Researcher: The target is the bacterial DNA polymerase III subunit beta: MARILERLIDAYQPERIYLFGSKARGDAGPDSDFDLLVVVSDTAPADRQRSRLAYEVLRGTGIAADVLVSTRGAFDSRLHLAASLPATVMREGRLLHAA

The starting antibody Fv is: VH: QVQLQQSGPRLVRPSQTLSLTCAISGDSISSPTSWWSWIRQSPSRGLEWLGRTRAGGGPKNYYAVSVKSRITVNPDTSRNQFTLQLNSVTPEDTALYYCARTKQSFELGVIFDYWGQGTLVTVSS VL: QSALTQPASVSGSPGQSITISCTGTSSDVEGYFAISWYQQHPDKAPKVLLYDATHRPSGVSSRFSGSKSGNTASLTISGLQAEDQADYHCSSISSNSRWVFGGGTKLTVL

Modelled complex:
């Protein structure tokens, strides 16, 4: 897990990384993937705003992780929507990294 | 196993620069998952975060608005330490200064998990 | 003023439960998602009690619990003991990536 965070921080230079999903709730089975949300600056280069970069930098870690990427603006604009991912993260997620 | 050892002068005159050093053992200052902070405490303001630096994983600094124009936090990777410089001090900068680590990990989230021993700095003529 | 407001003091008798609140007063505090709580005994550095509003690190007594609702987080100490007499601080990170601390709460055990 520490290796995943190090690689994502290095690649994205994110403002935040959140864990969400069953691992964050504490009801994950042993085979559950890690669900990660990487939040980047609105001014981040386009290649650092896409999930494809995560799959490239996590190759070979042996850990199954689903990585979503959002800009700060996109994240903040959906916080008021109770069913949105940002609202769900704020309700039951965990903060793994803060720049 | 992580230890933060502070050093620096305890008396600083007004208008001078307050300089403190925090030496790290049991972790690397260059860890991309570690942030290194200075925090001070006074009876009137309580705990006040001043700033932080990260030397690895894309180096970055953040400073509190209240001191942004006067503060520098620098990593020294060769000595595994980081410093606080606070310029143009006044008696209002008199406080107990701490260095602290934020380890960003799956197990602990984001907290100040290790603190230095504290240095009481008096700003007085 | 701190962006996180705590009561200046609270008190309780041994065996009672008390609650300390931490309320956001600025829109730039991220909904108290990453609220952490620290205990500080006199002449000692703060020590973490809770993170992510409700989680306890290993070695912290189950008498310490946390909750959150809206822009308020709460620390509850059940079964008060004399050694709980200390200062208690909440903390969060702002949307501008700056840490903030609450003003602190002095707990007196009567």
């Amino acid at each position: 897990m520490a290796r995943i965070l190090e690689r994502l921080i290095d690649a994205y230079q994110p403002e935040r990384i959140y864990l969400f999903g069953s691992k964050a709730r504490g009801d994950a089975g042993p085979d559950s993937d890690f669900d990660l949300l990487v939040v980047v600056s609105d001014t981040a280069p386009a290649d650092r705003q896409r999930s494809r970069l995560a799959y490239e930098v996590l190759r070979g870690t042996g850990i199954a992780a689903d990585v979503l990427v959002s800009t700060r603006g996109a994240f903040d604009s959906r916080l008021h929507l109770a069913a949105s991912l940002p609202a769900t993260v704020m309700r039951e997620g965990r903060l793994l990294h803060a720049a | 196993q992580v230890q933060l050892q502070q050093s620096g002068p305890r008396l600083v005159r007004p208008s001078q620069t307050l300089s403190l050093t925090c030496a790290i053992s049991g972790d690397s200052i260059s860890s991309p998952t570690s942030w290194w902070s200075w925090i001070r405490q006074s009876p009137s303001r309580g705990l006040e975060w001043l700033g932080r630096t990260r030397a690895g994983g894309g180096p970055k600094n953040y400073y509190a608005v209240s001191v942004k124009s006067r503060i520098t936090v620098n990593p020294d990777t060769s000595r595994n330490q980081f410093t606080l410089q606070l310029n143009s001090v006044t008696p209002e900068d008199t406080a107990l200064y701490y260095c602290a680590r934020t380890k960003q990990s799956f197990e602990l989230g984001v907290i100040f998990d290790y603190w230095g021993q504290g240095t009481l700095v008096t700003v007085s003529s | 003023q701190s962006a996180l407001t705590q009561p200046a003091s609270v008190s309780g008798s041994p065996g009672q439960s008390i609650t300390i609140s931490c309320t956001g007063t600025s829109s730039d505090v991220e909904g108290y998602f990453a609220i952490s709580w620290y205990q500080q005994h006199p002449d000692k550095a703060p020590k973490v009690l809770l993170y992510d509003a409700t989680h306890r690190p290993s070695g912290v007594s189950s008498r310490f619990s946390g909750s959150k609702s809206g822009n308020t987080a709460s620390l509850t100490i059940s079964g008060l003991q004399a050694e709980d007499q200390a200062d208690y601080h909440c903390s969060s990170i702002s949307s501008n990536s700056r840490w903030v601390f609450g003003g602190g709460t002095k707990l007196t055990v009567l």

Modeller: All structures here are computed, so every effect on binding is a prediction rather than a measurement.

Researcher: Evaluate the effect of H:P32Y, in CDR-H1, on affinity. H: and L: mark the binder's heavy and light chains, each numbered sequentially; target residues have no prefix. The starting design has no reliable pose, so this proline's contacts are unknown.

Modeller: Predicted affinity decreases. The tyrosine variant cannot be placed reliably either, leaving the loss unexplained. The starting design remains the reference, our best so far.

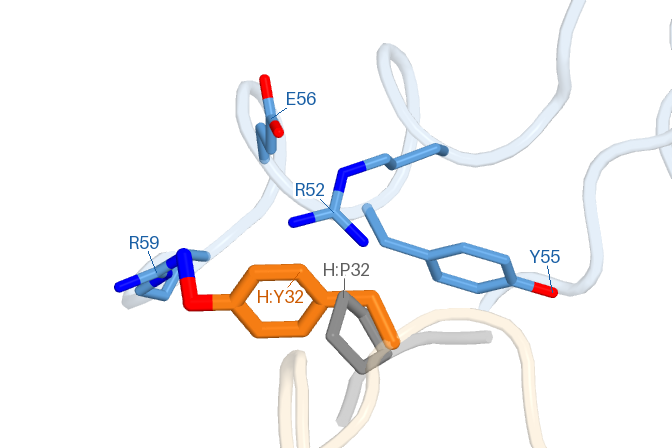
H:P32Y is overlaid near target R52, Y55, E56 and R59, with the old side chain gray, the new one orange and the target's residues blue. Each close-up shows one of several predicted models, with close polar atoms joined by dashes; the text follows the consensus of the predictions, so the two can differ.

Researcher: How does H:P32Y combined with H:F106W, in CDR-H3, compare with the reference? Neither original residue has known contacts.

Modeller: It is predicted to fall short. The pose stays uncertain, so no contact accounts for the loss.

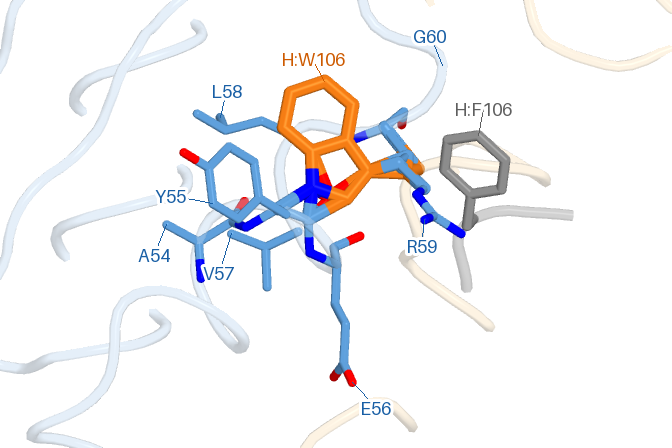
H:F106W is overlaid beside target residues A54 to G60.

Researcher: Tell me if L:E30G in CDR-L1 with L:S97T in CDR-L3 compromises binding. Again, the original contacts are unknown.

Modeller: Yes, predicted binding is compromised. One substitution removes a charge and the other adds a methyl group, but made together, and without a trustworthy pose, neither can be blamed.

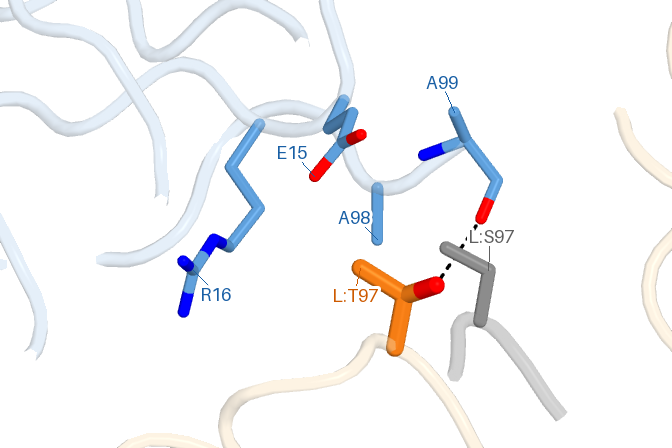
L:S97T is shown with target E15, R16, A98 and A99.

Researcher: Does L:A34W push affinity up or down? This CDR-L1 alanine has no established partner.

Modeller: Up, in the prediction, and this variant becomes the reference. A credible pose appears, with the tryptophan against L95, L96, H97 and A98 and hydrogen-bonded to the L95 backbone. The broad indole probably supplies an anchor on this strand that a methyl group cannot.

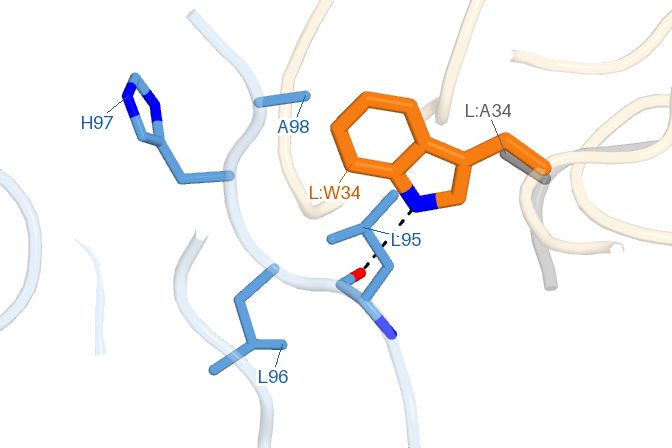
L:A34W is overlaid beside target L95, L96, H97 and A98.

Researcher: H:T102, in CDR-H3, makes no lasting contact with the target. Would one anticipate H:T102E binding less well than the reference?

Modeller: No; one would anticipate better binding, and the substitution is kept. The glutamate only grazes A98, but the pose shifts. H:P32 now meets E6, H:W35 meets A99, and H:R52 hydrogen-bonds to the A98 backbone. Meanwhile H:F106 leaves A2, L:F33 leaves Y18, and L:E30 loses a salt bridge with R72. The benefit may come from this repositioning.

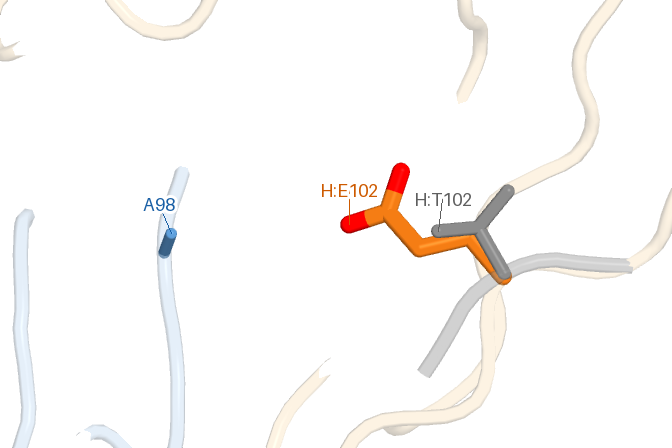
H:T102E is overlaid beside target A98.

Researcher: H:R54, in CDR-H2, lightly brushes I9, H97 and A99. How does binding shift, if at all, with H:R54Y?

Modeller: Predicted binding shifts sharply downward, and the pose becomes unreliable. Such light contacts hardly explain that. The arginine's charge may matter near A99, where the target chain ends.

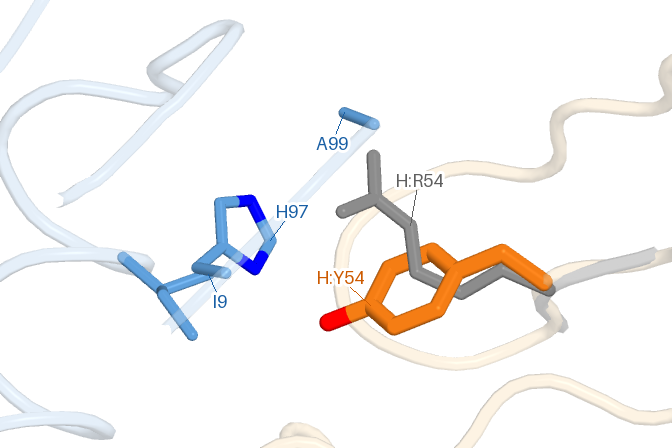
H:R54Y is laid onto the earlier pose beside target I9, H97 and A99.

Researcher: Evaluate H:F106V. This CDR-H3 phenylalanine nestles among M1, I4, L5, F34, L36 and L96, and its backbone hydrogen-bonds to R94.

Modeller: Computed affinity decreases greatly, and no dependable pose remains. Valine is also hydrophobic, but probably too short to fill this pocket between helix and strands.

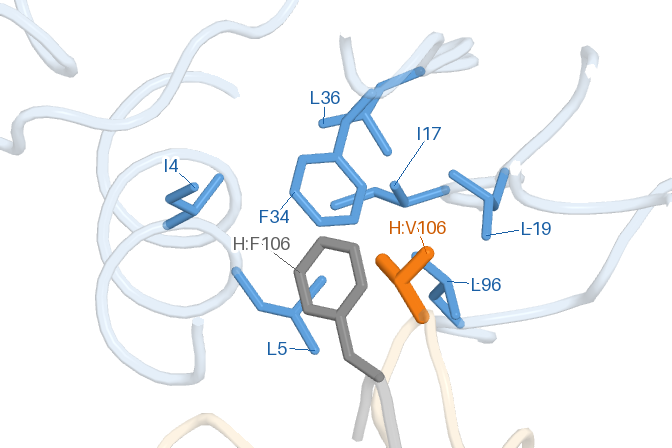
H:F106V is laid onto the earlier pose among target residues including I4, L5, F34, L36 and L96.

Researcher: L:F33, in CDR-L1, rests against M90. How does L:F33L compare with the reference?

Modeller: It is predicted to outperform the reference by a wide margin, and replaces it. Leucine still rests on M90, while contacts disappear between H:Q104 and A98, L:H55 and R94, and the L:S95 backbone and R72. A smaller aliphatic side chain may fit this helix more comfortably, though the contacts do not explain the gain.

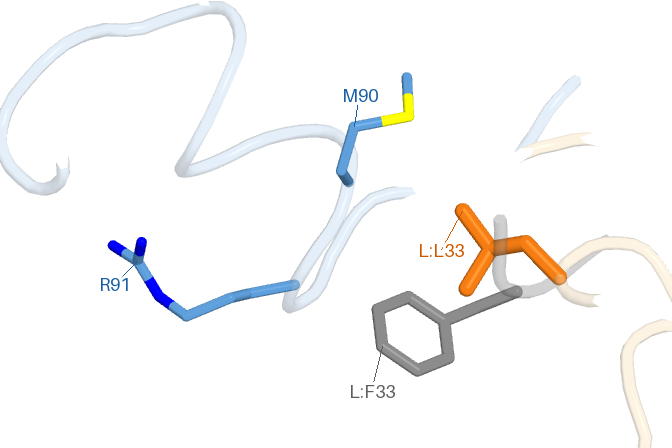
L:F33L is shown with target M90 and R91.

Researcher: Tell me if H:R54I compromises binding. The arginine still only skims I9, H97 and A99.

Modeller: Yes, modelled binding is severely compromised, and the binder has no convincing placement. Both an aromatic and an aliphatic replacement fare badly, suggesting that arginine's charge or its support of the loop matters.

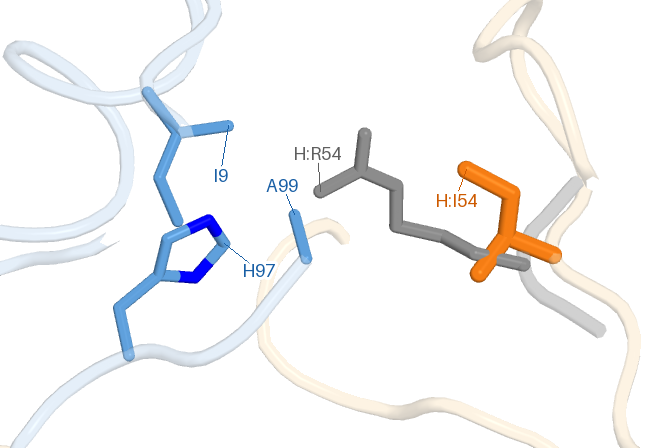
H:R54I is laid onto the earlier pose beside target I9, H97 and A99.

Researcher: L:W34 now lies against Y18, M90, G93, R94 and L95. I'd welcome your opinion on whether L:W34G pushes affinity up or down.

Modeller: Down, by prediction. Glycine holds no steady contact. L:L33 picks up Y18 and G93, and the L:S95 backbone regains its hydrogen bond to R72, but these apparently cannot replace the indole's broad surface.

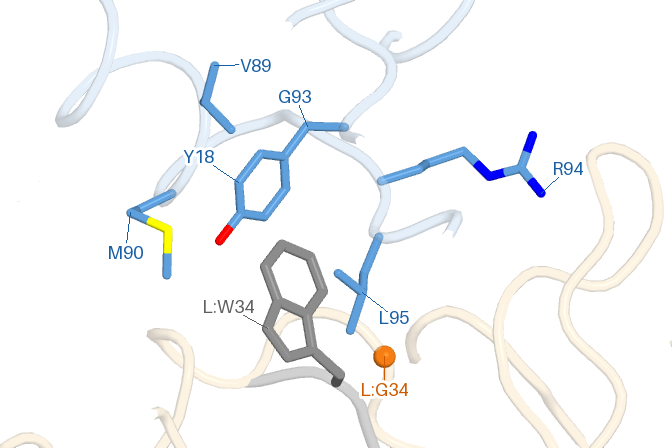
L:W34G is shown with target Y18, V89, M90, G93, R94 and L95.

Researcher: H:R52, in CDR-H2, hydrogen-bonds to the A98 backbone. Would one anticipate weaker binding with H:R52I?

Modeller: Yes, much weaker binding is expected, with no secure pose. Isoleucine's side chain cannot donate a hydrogen bond, so it probably releases a hold on the target's tail.

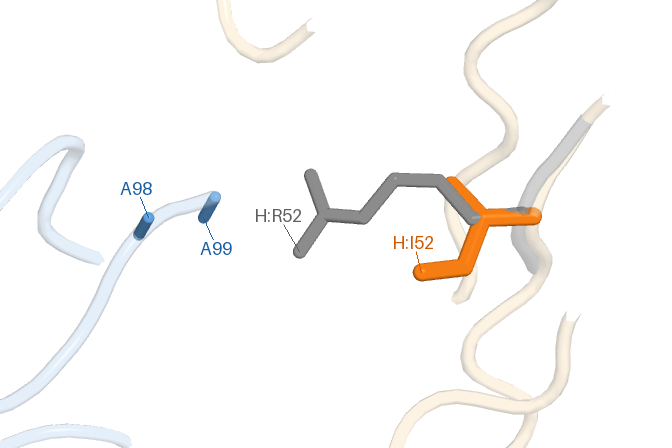
H:R52I is laid onto the earlier pose beside target A98 and A99.

Researcher: How does binding shift with L:W34A plus L:S95V? The tryptophan covers the patch around Y18, M90 and L95, while the CDR-L3 serine hydrogen-bonds to R16 through its backbone.

Modeller: It shifts far downward in the prediction. Alanine scarcely reaches L95, valine keeps the backbone bond, the pose moves, and L:I93 loses A98. Removing the indole is a plausible cause, given the earlier variants there, but this trial cannot separate the substitutions.

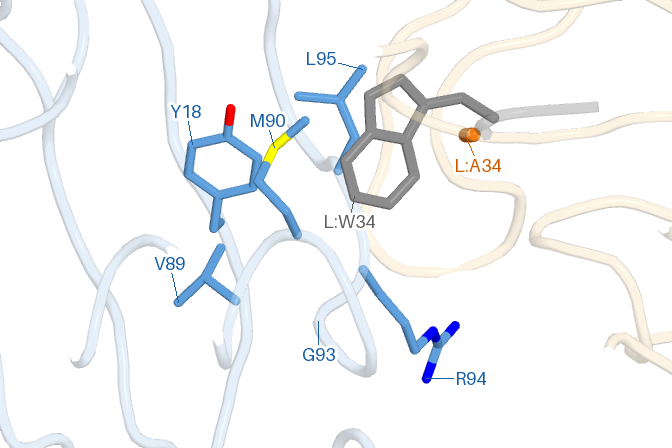
L:W34A is shown with target Y18, V89, M90, G93, R94 and L95.

Researcher: Evaluate H:G57S together with L:T54S. The CDR-H2 glycine just grazes I9, and the CDR-L2 threonine has no consistent target partner.

Modeller: There is no discernible effect on predicted affinity, so the reference stands. H:S57 brushes Q13 and L:S54 makes no lasting contact, which probably changes too little at the interface to matter.

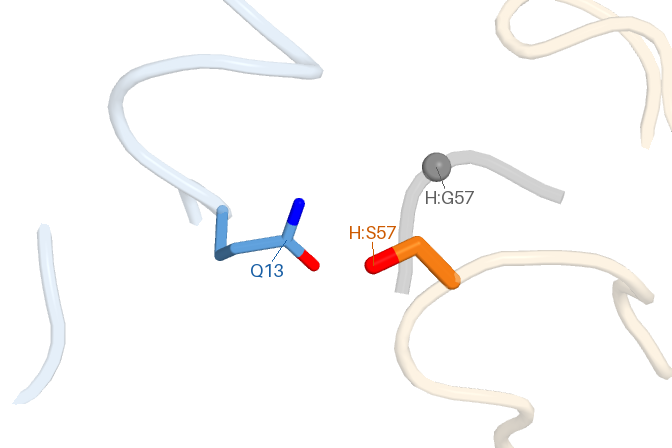
H:G57S is overlaid beside target Q13.

Researcher: How does H:G57S with L:D52W compare with the reference? The glycine grazes I9, while the CDR-L2 aspartate lies against R94 and forms a salt bridge with it.

Modeller: It outperforms the reference in predicted affinity, and both substitutions are kept. L:W52 gives up the salt bridge but covers R94 and L96 and hydrogen-bonds to the L95 backbone. H:S57 now hydrogen-bonds to Q13. Elsewhere, H:T33 gains L5 and H:F106 loses its backbone bond to R94. Wider coverage of the strand may outweigh the lost charge pair, though the serine could contribute too.

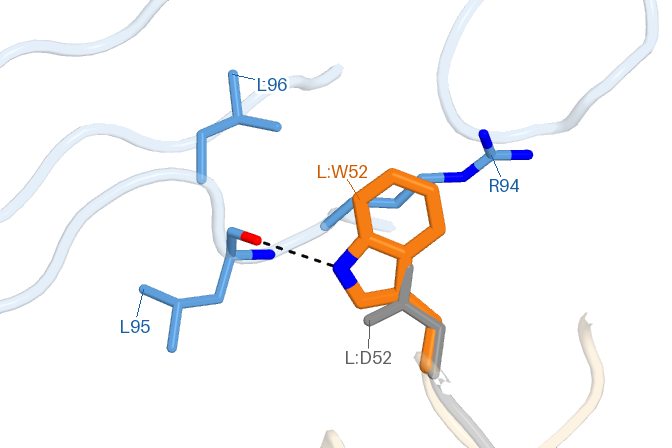
L:D52W is shown with target R94, L95 and L96.

Researcher: Tell me if L:W52I compromises binding, given that tryptophan's contacts with R94, L95 and L96.

Modeller: Yes, predicted binding suffers greatly. Isoleucine makes no sustained contact. Hydrophobicity alone seems insufficient here without the indole's reach and hydrogen-bond donor.

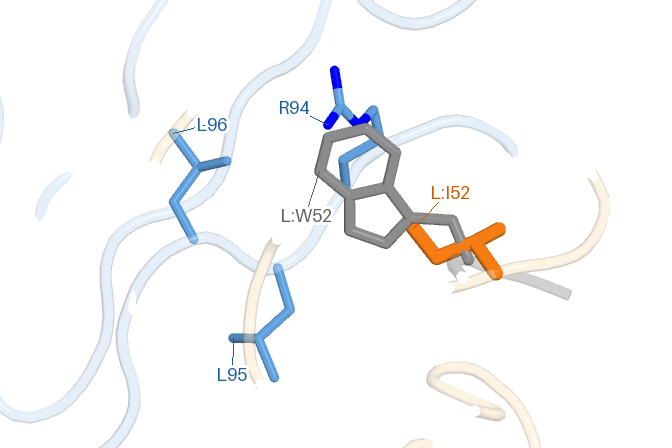
L:W52I is shown with target R94, L95 and L96.

Researcher: Which design is best overall?

Modeller: The one carrying H:G57S, H:T102E, L:F33L, L:A34W and L:D52W. It has a confidently modelled interface and is predicted to bind far better than the start: VH: QVQLQQSGPRLVRPSQTLSLTCAISGDSISSPTSWWSWIRQSPSRGLEWLGRTRAGSGPKNYYAVSVKSRITVNPDTSRNQFTLQLNSVTPEDTALYYCAREKQSFELGVIFDYWGQGTLVTVSS VL: QSALTQPASVSGSPGQSITISCTGTSSDVEGYLWISWYQQHPDKAPKVLLYWATHRPSGVSSRFSGSKSGNTASLTISGLQAEDQADYHCSSISSNSRWVFGGGTKLTVL

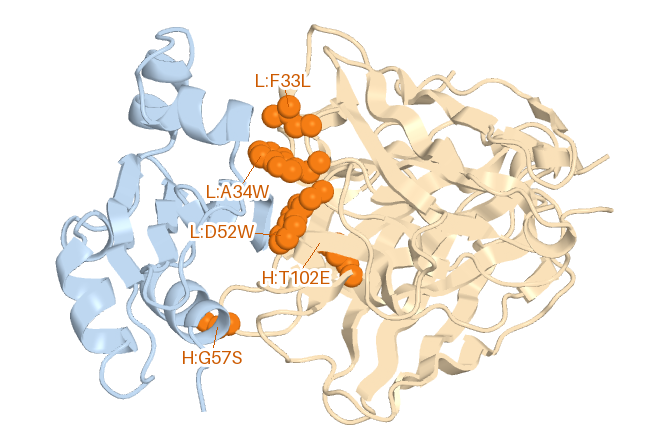
The final complex shows the target in pale blue and the binder in pale orange, with side chains that differ from the start as orange spheres.

Researcher: What does this target want from a binder?

Modeller: The predictions favor aromatic anchors around the target's C-terminal strand. H:F106 fills the hydrophobic pocket of I4, L5, F34, L36 and L96. L:W34 covers Y18, M90 and G93 to L95, and L:W52 covers R94 and L96, each also hydrogen-bonding to the target's backbone.

They also favor arginine at H:52, bonding to the A98 backbone, and, for less clear reasons, arginine at H:54, glutamate at H:102 and leucine over phenylalanine at L:33. Polar contacts surround the anchors, including L:E30 with R16 and Y18, H:Q104 with H97, and H:S57 with Q13, although no trial isolates their contributions.

The predictions argue against shrinking the aromatic anchors, even to other hydrophobic residues, and against trading either CDR-H2 arginine for a hydrophobic side chain, however sparse its contacts look.